# An antibody Fv against TusB, edit by edit

The starting design is an antibody Fv modelled against TusB, a sulfurtransferase complex subunit from Alteromonas. Its heavy chain (HC) reaches across a loop and the neighboring strands, while its light chain (LC) leans on a helix and another loop.

Target sequence: MLINITQAKLDTRQKTLITAALLHNATTSIVFSGDGAYAHVVEQAFLAECVSKSNAESVLHVHVIKEDATARGVTLSQAVNPLDYQGFAALTSTFNQMVTF

Starting design: VH: EVKLVESGGGLVAPGGSLKLSCAASGFNMKDYDLSWVRQTPEKRLEWVAYIDQNSLEIYYPDTVKGRFTISRDNAKNTLYLQMSSLKSEDTAIYYCIRRALKTAYWGQGTTLTVSS VL: DVLMTQTPLSLPVSLGDQASISCRSSQTLQILALLEGLEWYLQKPGQSPKLLIYRASYRASGVPDRFSGSGSGTDFTLKISRVEAEDLGVYYCFQDLFQPYTFGGGTKLEIK

Numbering runs sequentially along each chain, and residues without an HC or LC label belong to the target. HC CDR3 sits on the loop around E57, HC CDR1 on V59 and H61, HC CDR2 near T27 and T94, and LC CDR1 beside A48. All structures and binding outcomes here are computed, and none has been measured.

## The strands and the loop beside them

Would HC D33F + LC L32V loosen the design's grip? Yes, the predicted grip is far looser. HC D33 hydrogen-bonds to H61, which phenylalanine cannot do, and LC L32 rests against H40. The variant has no reliable pose, and either edit could be responsible.

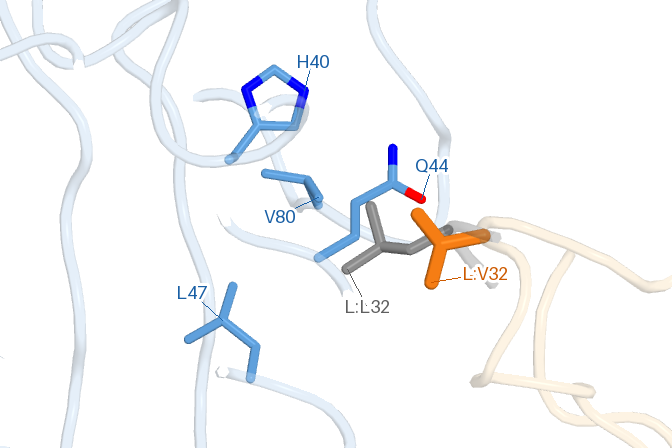
LC L32V on the earlier pose near H40, Q44 and L47, with the old side chain gray, the new one orange and target residues blue. The close-ups each come from a single predicted structure, whose polar contacts are dashed; the text counts only contacts that most of the models share.

Is HC Y32N + HC N54T stronger, weaker or unchanged? Far weaker, by prediction, with no trustworthy pose. HC Y32 lies against V59 and hydrogen-bonds to the E57 backbone, while HC N54 bonds to T94. Both replacements are polar but shorter, so they may not reach those partners.

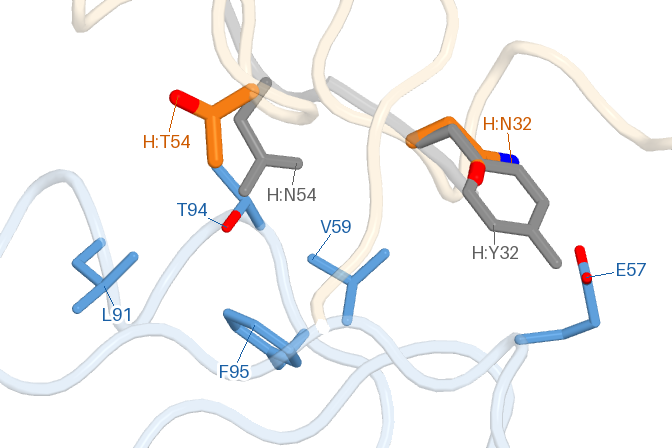
HC Y32N + HC N54T on the earlier pose, with E57, V59 and T94.

Might HC K102E bind more poorly? Yes, much poorer binding is expected, and the model finds no convincing placement. This CDR3 lysine hydrogen-bonds to the backbone of S52 and S54, where a helix ends. Backbone oxygens there probably welcome a positive donor and repel glutamate.

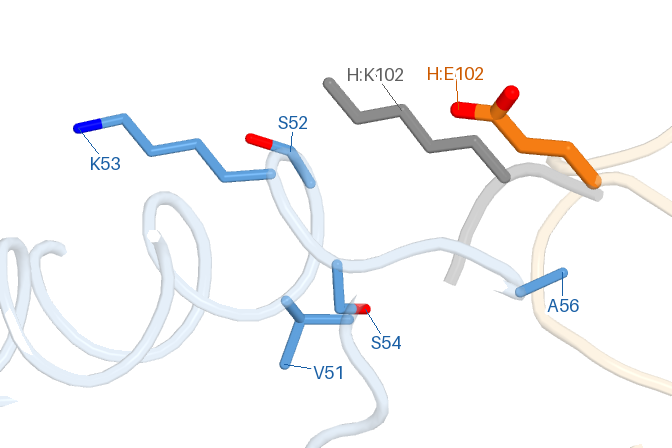
HC K102E beside S52, S54 and A56.

## The helix face and the E57 loop

How does binding shift, if at all, with LC L32Y? It shifts upward in the prediction, and this design becomes the current lead. The leucine touches H40, whereas the tyrosine settles against Q44 and L47. Its broad ring probably covers the helix surface better.

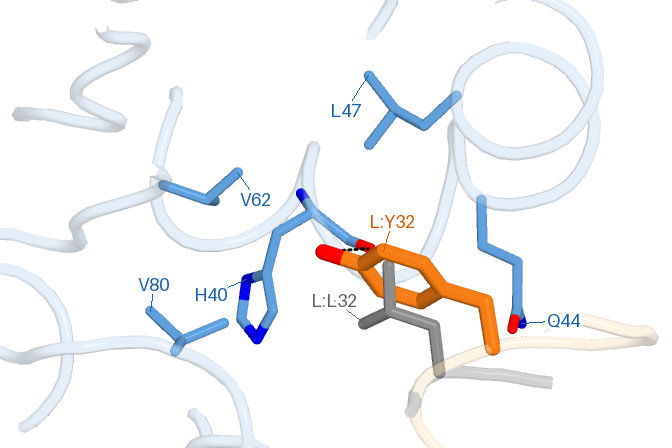
LC L32Y with H40, Q44 and L47.

Does HC A100G + HC Y105L make a weaker binder? Yes, a far weaker one is predicted, without a dependable pose. In the current lead, HC A100 nestles against E57 and HC Y105 hydrogen-bonds to it. The edits remove a methyl group and a hydroxyl together, so their effects cannot be separated.

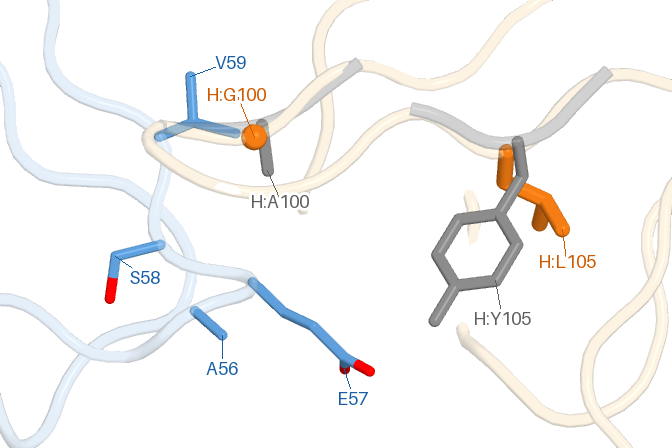
HC A100G + HC Y105L near A56, E57 and S58.

Would HC Q53N cost the design some grip? No, the modelled grip tightens, and the edit joins the current lead. The CDR2 glutamine hydrogen-bonds to T27 and presses on H61, while the shorter asparagine only grazes them. The contacts do not explain the gain, though the spot may be cramped.

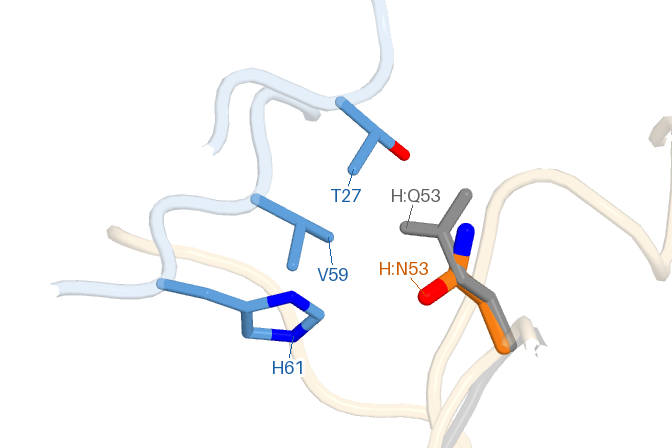
HC Q53N beside T27, V59 and H61.

Where does HC R98L + LC L35S fall: stronger, weaker or no change? Much weaker, as computed, with no credible pose. HC R98 forms a salt bridge with E57, and LC L35 covers A48 and V51. One edit removes a charge and the other a hydrophobic surface, and either loss could matter.

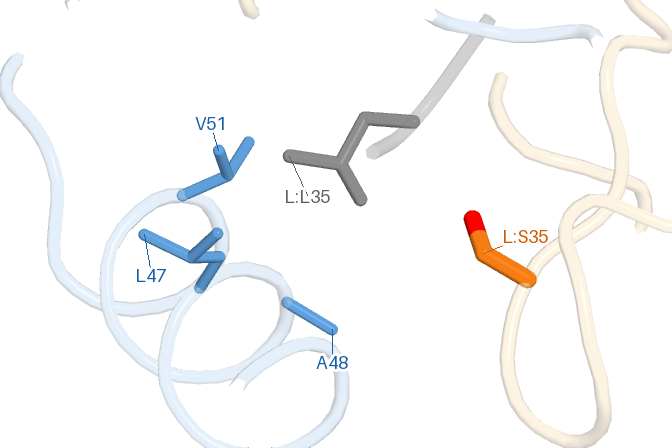
LC L35S on the earlier pose, with L47, A48 and V51.

Should we expect poorer binding from HC T103M? Yes, predicted binding falls. Methionine still lies against A56 and E57 but lacks threonine's hydrogen bond to E57, and HC Y32 loses its bond to that residue's backbone. New packing appears elsewhere, including HC Y32 on A26, but apparently does not compensate.

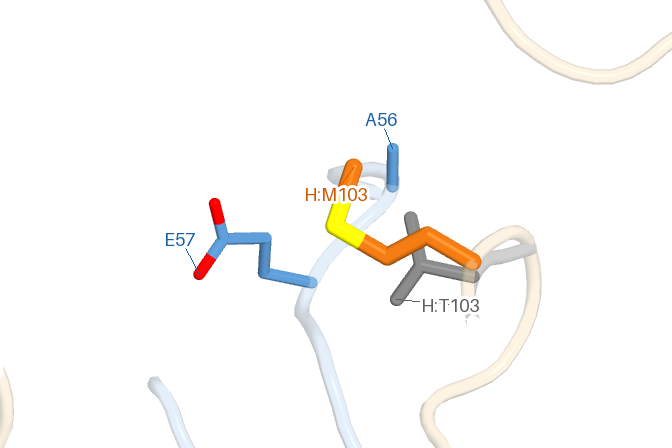
HC T103M with A56 and E57.

Which way does HC K102R move binding? Downward, in the model. Arginine keeps the positive charge and the contacts with S54 and A56, but drops the hydrogen bond to S52. Taken with the glutamate result, this suggests that both charge and lysine's compact tip matter.

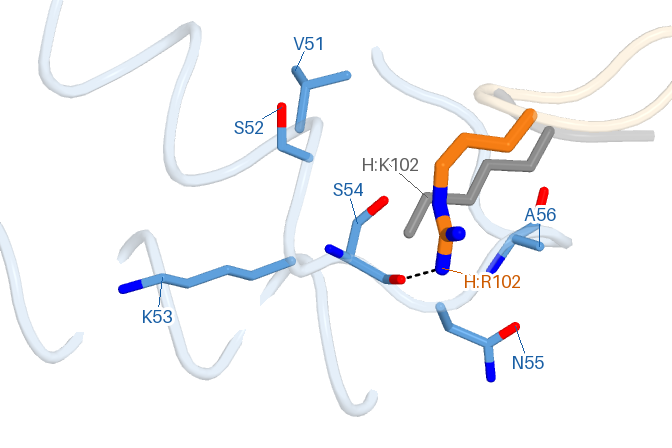
HC K102R near S52, S54 and A56.

Is the design weaker with HC Y32N alone? Yes, it is predicted to be far weaker, and no reliable pose emerges. Asparagine probably cannot both cover V59 and reach the E57 backbone as tyrosine does. This edit is enough to account for the earlier paired result, leaving the effect of HC N54T unknown.

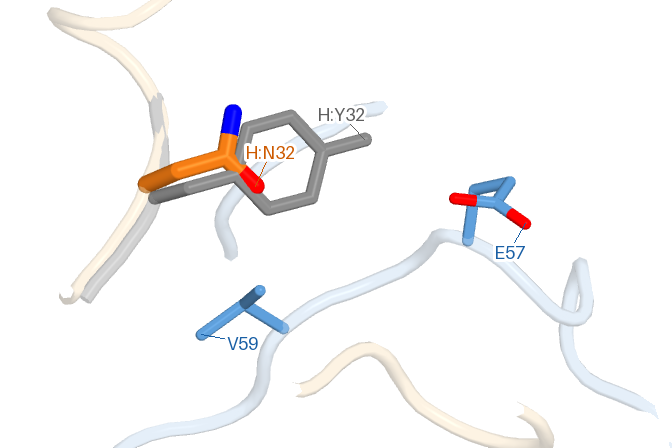
HC Y32N on the earlier pose, beside E57 and V59.

## Around N81, Q44 and V59

Would HC E57S, in the binder's CDR2, loosen its hold? No, the predicted hold stays about the same, and the current lead keeps its glutamate. Both side chains hydrogen-bond to N81, so the negative charge seems dispensable.

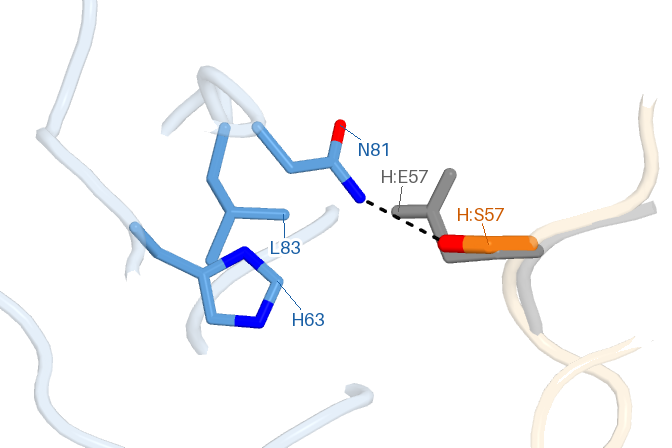
HC E57S with H63, N81 and L83.

Does LC A33G + LC L34S come out stronger, weaker or level? Stronger, by prediction, and both edits enter the current lead. LC A33 only brushes Q44 and A48, whereas glycine makes a backbone hydrogen bond to Q44. LC L34, by now resting on L47 and L60, gives way to a serine that skims A48, and LC Y32 gains contact with A48. Smaller residues may let CDR1 settle closer, though neither edit can be credited alone.

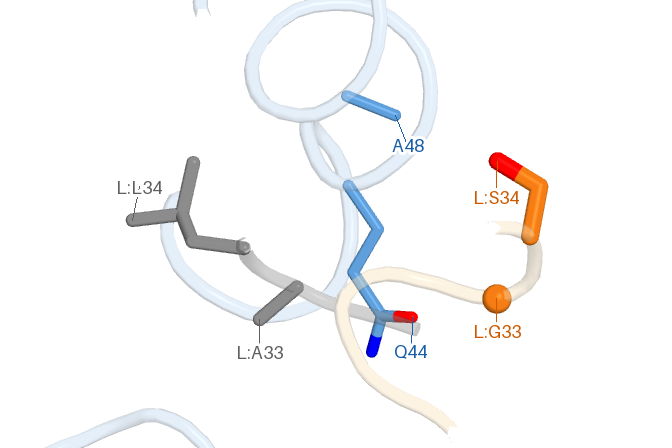
LC A33G + LC L34S near Q44 and A48, with the old binder laid onto the new pose.

Might HC Y32D + LC F98K bind less well? Yes, far poorer binding is expected. Aspartate gives up tyrosine's bond to the E57 backbone and hardly reaches V59. In LC CDR3, phenylalanine leans on Q78, but lysine finds no lasting partner. HC T103 also loses its bond to E57, and the blame cannot be divided between the edits.

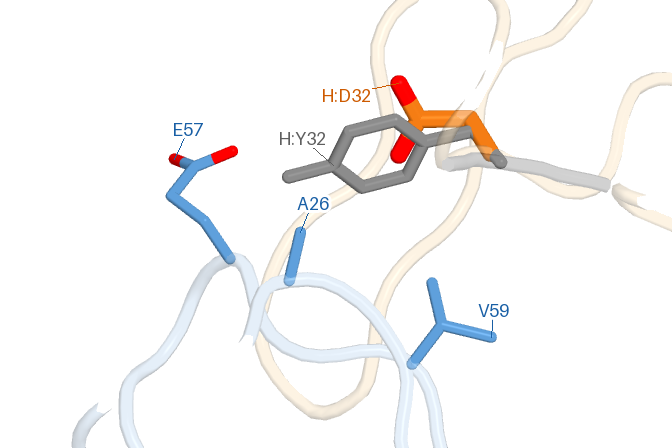
HC Y32D with A26, E57 and V59.

What happens to binding with HC D33L + HC L56R? It drops steeply in the prediction, leaving no trustworthy pose. Leucine cannot replace the hydrogen bond from HC D33 to H61, and arginine brings a charge to where HC L56 sits on A90, L91 and T94. Either mismatch could be the cause.

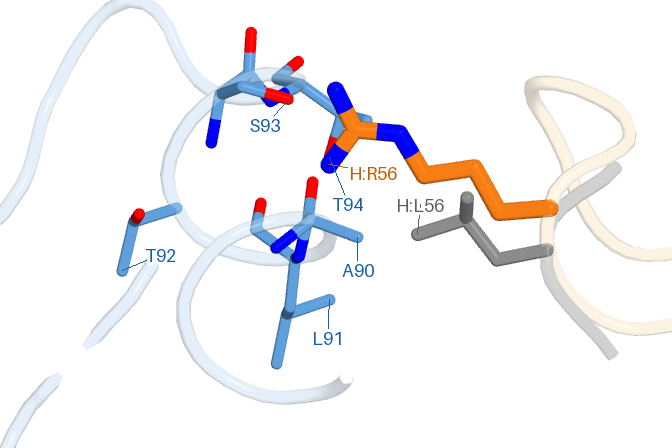
HC L56R on the earlier pose, near A90, L91 and T94.

Does HC Y32M weaken the binder? Yes, the modelled binding is weaker. Methionine preserves the packing on V59 but not the bond to the E57 backbone, and HC L56 slips off T94. Hydrophobic bulk seems to do only part of tyrosine's job.

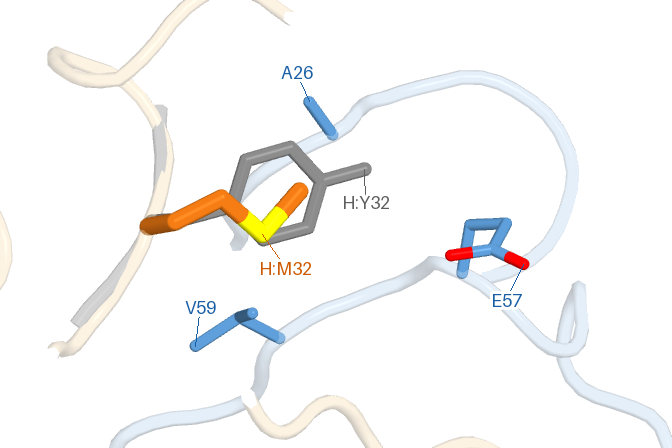
HC Y32M beside A26, E57 and V59.

Would the design lose grip with HC Y32K? Yes, it is predicted to lose a great deal, with no convincing pose. Lysine can donate a hydrogen bond, but its flexible, charged chain is probably a poor substitute for a ring against V59.

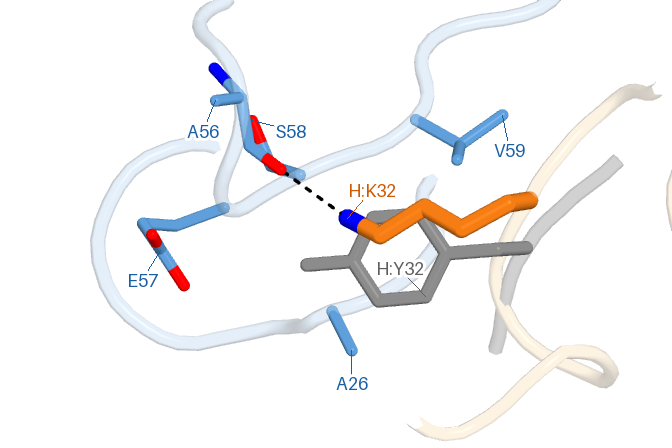
HC Y32K with A56, E57 and V59.

## Near T27 and E57

Is HC N53W a gain, a loss or neither? A loss in predicted binding. Where asparagine makes only glancing contact, tryptophan presses on T27, H61, T94 and F95. However, HC D33 stops packing on H61 and LC G33 loses its bond to Q44. The large ring may displace the Fv, consistent with asparagine also beating glutamine here.

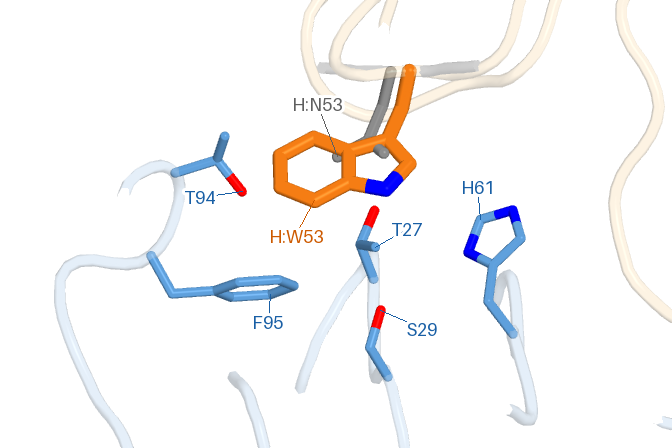
HC N53W among T27, H61, T94 and F95.

Might HC Y105R bind more poorly? No, binding is expected to be similar, and the current lead stands. Tyrosine's hydrogen bond to E57 becomes a salt bridge, which may add little because HC R98 already pairs with that charge.

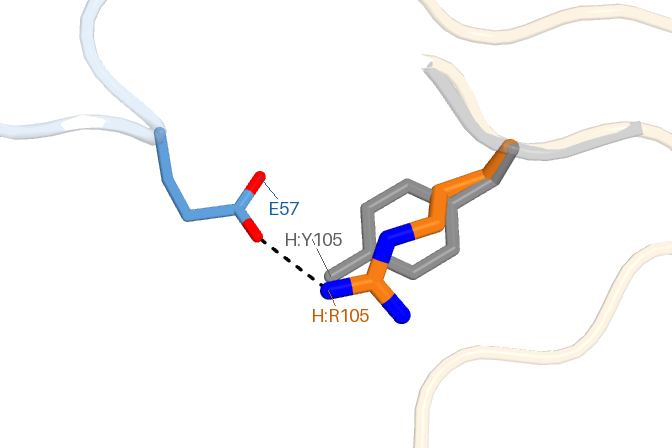
HC Y105R beside E57.

## What TusB wants from a binder

The best design overall carries HC Q53N + LC L32Y + LC A33G + LC L34S. It has a confidently modelled interface and is predicted to bind far better than the start.

Final design: VH: EVKLVESGGGLVAPGGSLKLSCAASGFNMKDYDLSWVRQTPEKRLEWVAYIDNNSLEIYYPDTVKGRFTISRDNAKNTLYLQMSSLKSEDTAIYYCIRRALKTAYWGQGTTLTVSS VL: DVLMTQTPLSLPVSLGDQASISCRSSQTLQIYGSLEGLEWYLQKPGQSPKLLIYRASYRASGVPDRFSGSGSGTDFTLKISRVEAEDLGVYYCFQDLFQPYTFGGGTKLEIK

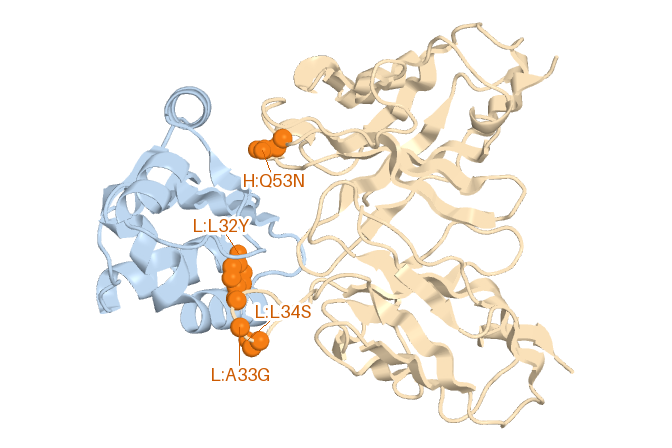
The final complex, with the target pale blue, the binder pale orange and side chains that differ from the start as orange spheres.

The predictions favor precise polar contacts along the E57 loop. The clearest preferences are tyrosine at HC 32, covering V59 while bonding to the E57 backbone, lysine at HC 102 for the S52 and S54 backbone, and threonine at HC 103 for its hydrogen bond to E57. HC 57 tolerates glutamate or serine, and HC 105 tyrosine or arginine.

On the helix, they favor an aromatic ring at LC 32, followed by the small glycine and serine pair. HC D33 on H61, HC R98 on E57, and the hydrophobic HC L56, LC L35 and LC F98 also look worth keeping, although each is changed only alongside another edit.

The models argue against an acid at HC 102, trading away the HC 32 ring, and bulk at HC 53, where a small asparagine does best despite touching less of the target.